# Tuning a nanobody against an integrase SAM-like N-terminal domain

The target was a bacterial protein annotated as containing an integrase SAM-like N-terminal domain. Its binding site was mostly helical and mixed lysines with hydrophobic and polar side chains.

Target sequence: MNEQKQLSEVIDLWKIDKKQYVKKSSFSAYTLLIENHLLPNFGNKIAIEEADVQNFVFQKLETGLSHKTIKDILIVLKMILKFGAKNKWLQYTPFDIQFPTEREKHTIEVLTKSDQKK

Starting nanobody: QVQLVESGGGLVQAGGSLRLACIASGRTFSIDITAWFRQAPGKEREFVAAIYSIVDSTYYGESVKGRFTISRDNAKNTVYLQMNRLKPEDTAVYFCAASEEDTLEYDSPSKYKFWGQGTQVTVSS

The predicted pose of the binder on its target:
């Protein structure tokens, strides 16, 4: 069995692998999302739980980041986690992440106010 | 392991609307991206729209932005393409495609393993 790795280590290996198969512009976009959002929040983690990802989403919505940008970040995170799991460096279970709707405003007030500022 | 069946194509006047449906069966839980591509005679297959399963993130080709809307109904394992303000240039065979691969390269046909048979959309002036 391969040794467990921190997300930052898995990202390094993922970048080497992914660079071979993607357009240069796509790779630059992935790198930006990783550096600005994934590494600061998850880089030192060897286990990433759904609750952590859900809290990350609420935090980013509060800062005014758009749903679209946050969804792109989650897509990249999923790619990295699936890559790490395939290579047995970490475990991955599919996430069921909630985004606020008009009906959910009263339940997630801070998140809703950040969402509306955009 | 995934089968895709398109429906909803047909003949429509310019300015009209159609709604295409892509019904998935089999191991549908493995699908990360569902997309629509189209191919007019003598042309390469063109990306139309894509939707991701994880967060329903949607993407559109430049020629259809603002006119087409992709959506998903998980209870029916169905992805829809609502096509409004149709133009003769939209005439093509429309294909539903699905990928088990997460990627932001949603507009590359090579990223999609499963394909439907296609449904003809004809827009007359």

Residues are numbered sequentially along each chain, not by an antibody scheme. All structures and binding effects were computed, not measured. Each variant was built on and compared with the reference, the best design up to that point.

## Y106R

In the nanobody's CDR3, Y106 had no stable contact with the target. Replacing it with arginine was predicted to strengthen binding greatly. R106 formed a salt bridge with target D72, so an idle position probably became useful by offering a complementary charge. Binder D102 gained contact with target I75 but lost its salt bridge to K82. The variant became the reference.

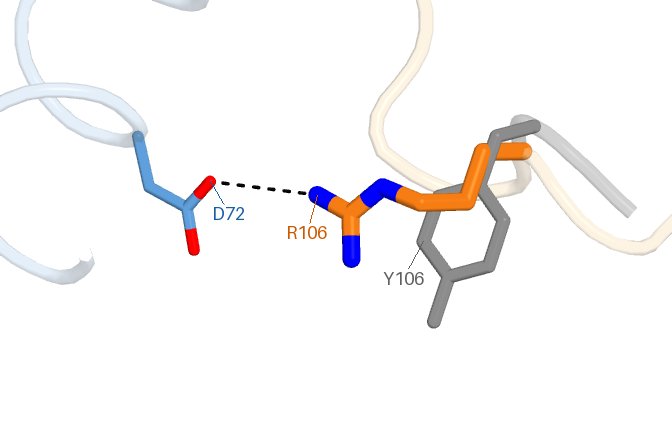
Y106R beside target D72, with the old side chain in gray, the new one in orange and target residues in blue. Throughout, dashed lines are the polar contacts of just the one model drawn; the text counts only contacts that most of the models share.

## V55A

V55, in CDR2, lay against target K71, I97 and F99. The calculation favored alanine here, and the edit was kept. A55 gave up I97, while neighboring binder I54 gained contact with target I75. The smaller side chain may have let the loop settle more comfortably.

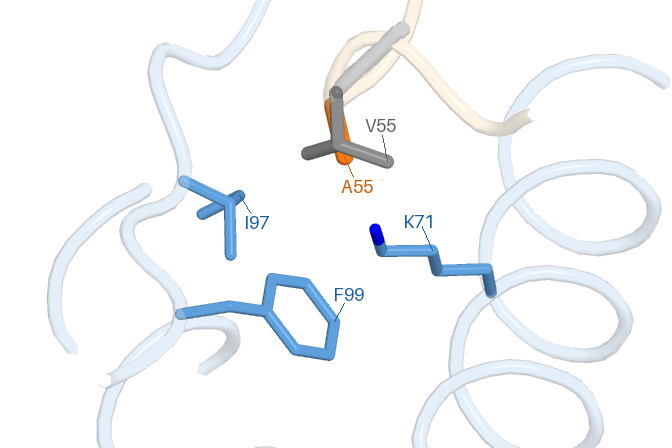
V55A with target K71, I97 and F99.

## T103A+R106A

In CDR3, T103 hydrogen-bonded to target Y30 and R106 paired with target D72. Changing both to alanine was strongly disfavored by the calculation. Both interactions vanished, as did hydrogen bonds from binder E105 and K111 to the target backbone. Losing polar anchors probably loosened the loop, though the cost could not be divided between the edits.

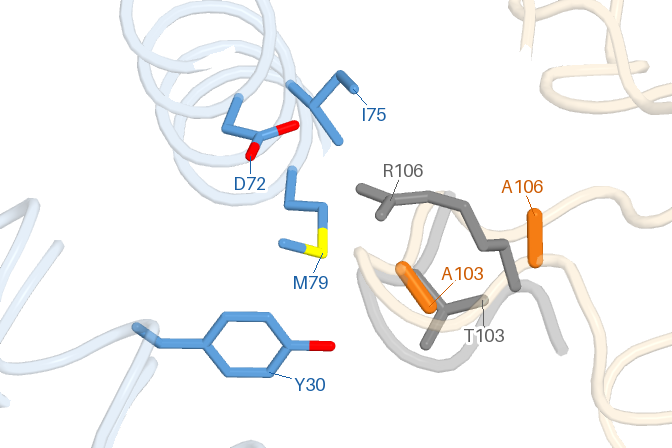
T103A+R106A with target Y30, D72, I75 and M79.

## A55I

Binder A55 touched target K71 and F99. Isoleucine in its place was predicted to weaken binding. I55 additionally reached target L74 and I97, but binder I54 lost I75. As with valine, bulk seemed to hinder the loop's fit despite adding contacts.

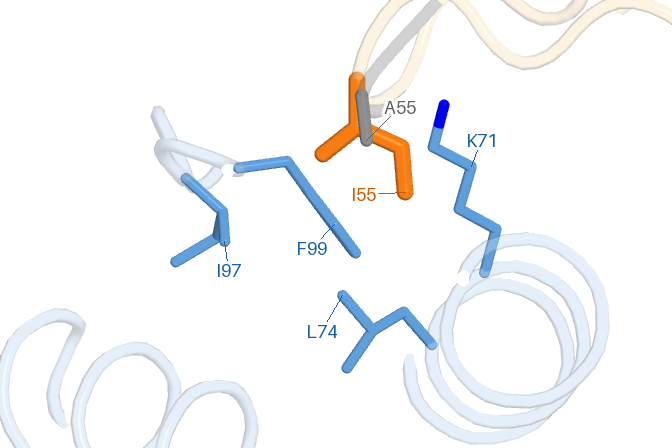
A55I with target K71, L74, I97 and F99.

## L104I

CDR3's L104 nestled among target Y30, D72, I75 and V76, with its backbone hydrogen-bonded to Y30. The calculation disfavored its isomer, isoleucine. I104 kept the hydrogen bond but rested only against target S26 and Y30. Branching closer to the backbone probably kept it from filling the space leucine had occupied.

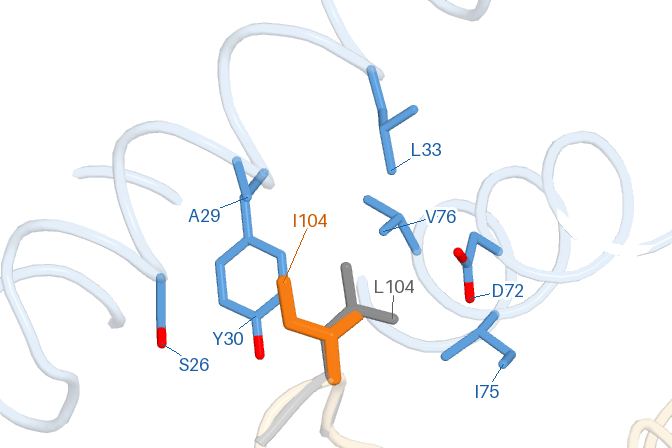
L104I with target S26, Y30, D72, I75 and V76.

## Y52P+L104R

Y52 in CDR2 contacted target I75, as did L104 from within its largely hydrophobic niche. Introducing proline and arginine, respectively, was predicted to weaken binding severely. No reliable binding arrangement emerged, so new contacts could not be read. Proline may have distorted CDR2, or the niche may have resisted a charge.

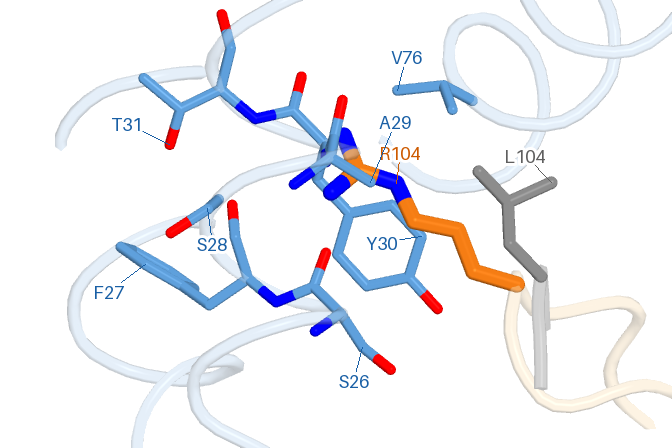
L104R, with the variant overlaid on the earlier design's pose, near target S26, Y30 and V76.

## D32E

D32, in CDR1, formed salt bridges with target K78 and K82. Lengthening it to glutamate left predicted binding essentially unchanged, and the reference kept aspartate. Both bridges survived, although binder I54 lost contact with target I75. The flexible lysines could apparently accommodate either acid.

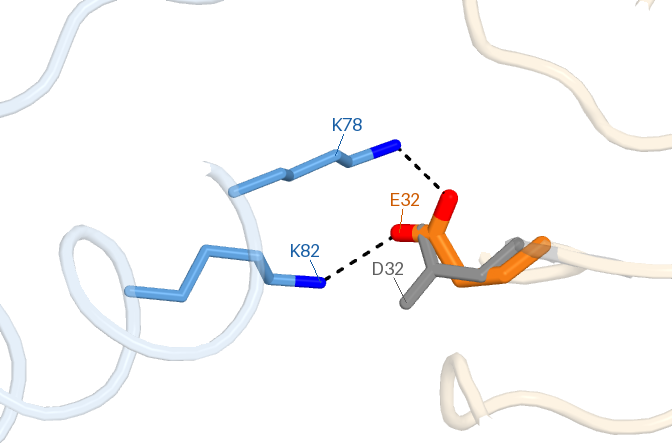
D32E with target K78 and K82.

## S57A+Y59H

In CDR2, S57 rested against target K71, while Y59 touched target K68, D72 and I75 and hydrogen-bonded to D72. The alanine and histidine pair was favored by the calculation and became the reference. A57 still met K71, H59 only grazed D72, and binder A55 gained a backbone hydrogen bond to K71. That bond may have helped, but this variant alone could not show which edit was responsible.

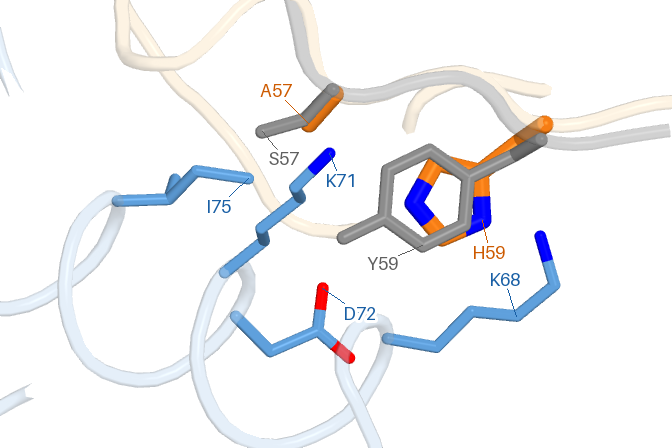
S57A+Y59H with target K68, K71, D72 and I75.

## A57S+R106Y

Binder A57 lay against target K71, and R106 bridged to target D72. Restoring both starting residues was predicted to weaken binding sharply. S57 still touched K71, but Y106 found no lasting partner. Given the earlier effect of Y106R alone, the missing salt bridge probably explained much of the loss.

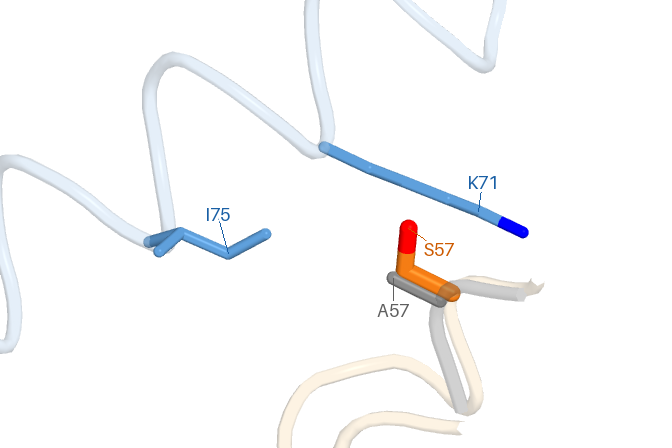
A57S with target K71 and I75.

## E100Q+T103W

In CDR3, E100 only brushed target K82, whereas T103 hydrogen-bonded to target Y30. The calculation heavily disfavored glutamine and tryptophan at these positions. The nanobody shifted, with W103 losing the Y30 bond and binder A55 separating from target K71. Q100 remained peripheral, making tryptophan's bulk the likelier cause, though neither edit was tested alone.

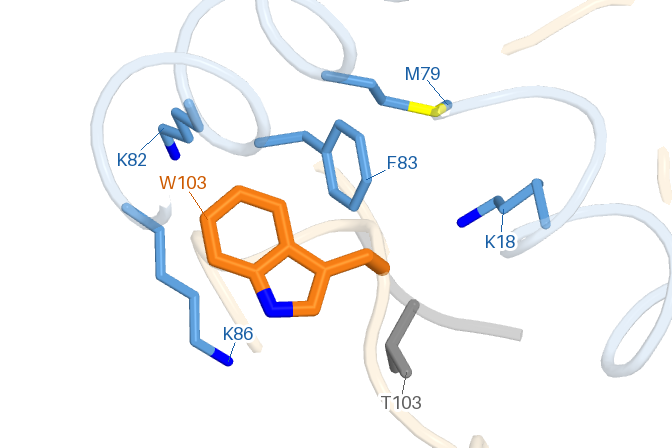
T103W, with the old binder overlaid on the new pose, near target K18, M79 and K82.

## S53Y+A55Y

CDR2's S53 hydrogen-bonded to target K78, and A55 met target K71 and F99. Placing tyrosine at both positions produced a large predicted weakening of binding. Y53 had no consistent contact, while Y55 spread onto target L74 and I97. Binder I54 and D102 both lost target I75. The missing hydrogen bond and crowding at position 55 could each have contributed.

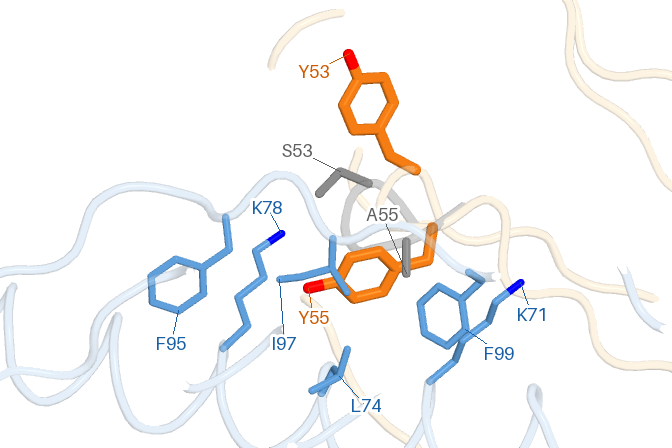
S53Y+A55Y with target K71, L74, K78, I97 and F99.

## H59Y

Binder H59 made only glancing contact with target D72. Returning to tyrosine was neither favored nor disfavored by the calculation, so histidine stayed. Y59 recovered its contacts with target K68, D72 and I75, including the hydrogen bond, to no evident benefit. This suggested that S57A had supplied the earlier pair's gain.

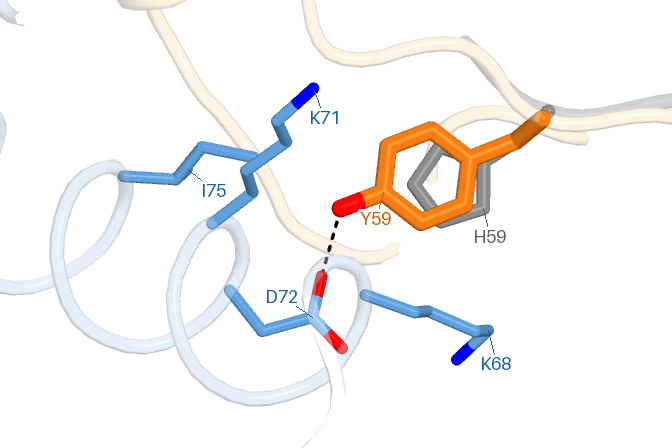
H59Y with target K68, K71, D72 and I75.

## E105Y

E105 in CDR3 lay along target V22, K23 and S26, hydrogen-bonding to S26 and the K23 backbone. Tyrosine here was strongly disfavored by the calculation. Y105 touched target Y30 and bonded to the S26 backbone but left V22 and K23, and binder K111 lost its bond to the target Y21 backbone. The ring apparently could not reproduce the carboxylate's fit.

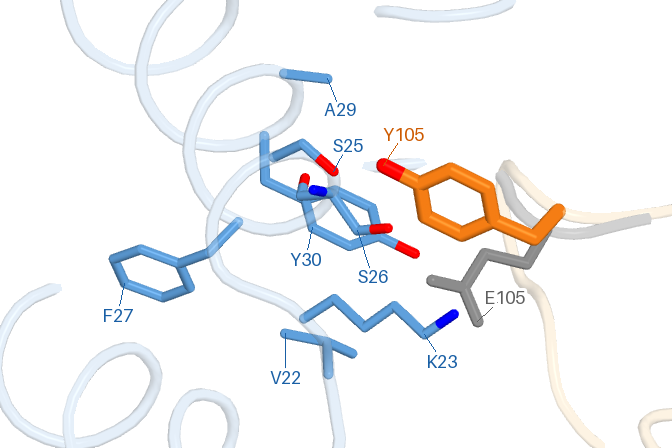
E105Y with target V22, K23, S26 and Y30.

## E105L

Leucine was tried in place of the same glutamate, with its hydrogen bonds to target K23 and S26. Binding was predicted to weaken greatly. L105 touched only S26, and its side chain could form no hydrogen bonds. With a smaller residue also faring poorly, the problem looked like lost polar contacts more than bulk.

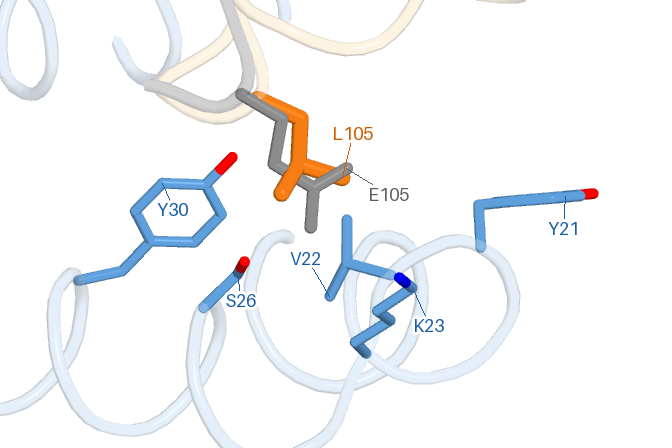
E105L with target V22, K23 and S26.

## D32I

Binder D32 paired with target K78 and K82. The calculation disfavored isoleucine there by a wide margin. I32 scarcely reached either lysine, and binder S53 lost its bond to K78. Binder D102 regained a salt bridge to K82, evidently without compensating. Since glutamate had been tolerated, negative charge appeared to be the requirement.

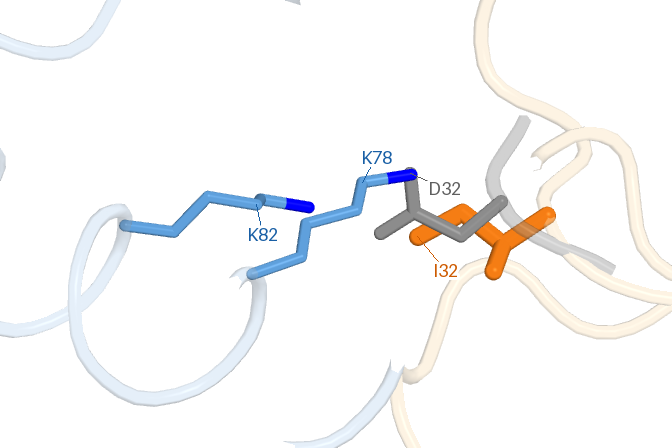
D32I with target K78 and K82.

## E105D

Binder E105, which spanned target V22, K23 and S26, was shortened to aspartate. This was predicted to weaken binding, though less than tyrosine or leucine had. D105 kept both hydrogen bonds but fitted less closely against S26, and binder L104 lost contact with target D72. The shorter reach may have tugged CDR3 out of position.

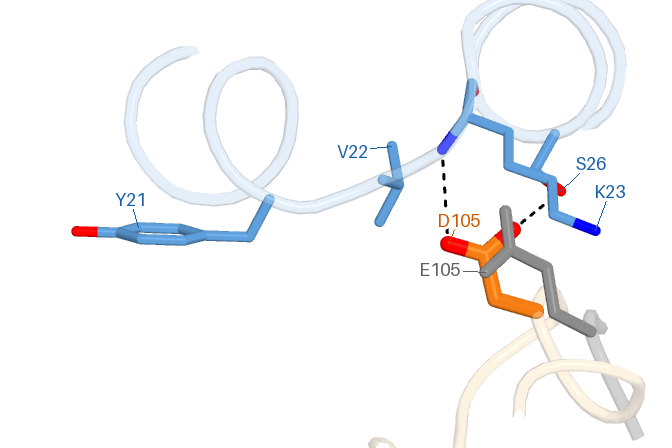
E105D with target V22, K23 and S26.

## The resulting design

The best design carried V55A+S57A+Y59H+Y106R. It was strongly favored over the starting nanobody by the calculation, and its interface was modelled with confidence.

Final sequence: QVQLVESGGGLVQAGGSLRLACIASGRTFSIDITAWFRQAPGKEREFVAAIYSIADATHYGESVKGRFTISRDNAKNTVYLQMNRLKPEDTAVYFCAASEEDTLERDSPSKYKFWGQGTQVTVSS

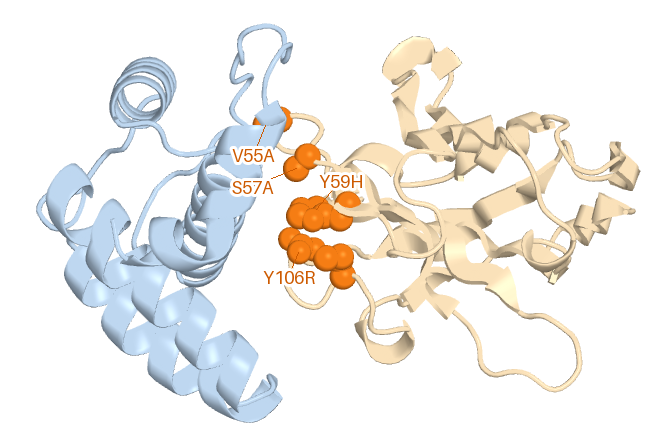
The whole final complex, with the target in pale blue, the binder in pale orange and side chains that differ from the start as orange spheres.

## What this target wants from a binder

The predictions favored complementary charges: arginine at binder position 106 for target D72, and either acid at 32 for target K78 and K82. In CDR3, they preferred glutamate at 105 for bonding to target K23 and S26, and leucine at 104 for the niche around target Y30, I75 and V76. Binder T103 and S53, bonded to target Y30 and K78 respectively, looked worth keeping, although they were only changed in pairs. Binder D102, Y52 and I54 also supported the modelled interface around target I75 and K78, but were never edited alone.

Near target K71, the calculation favored alanine at binder position 55 and probably at 57, while 59 accepted histidine or tyrosine. It argued against bulk at 55, isoleucine at 104, shortening the acid at 105, and trading the acids at 32 or 105 for hydrophobic residues. Added contacts alone did not reliably bring stronger predicted binding.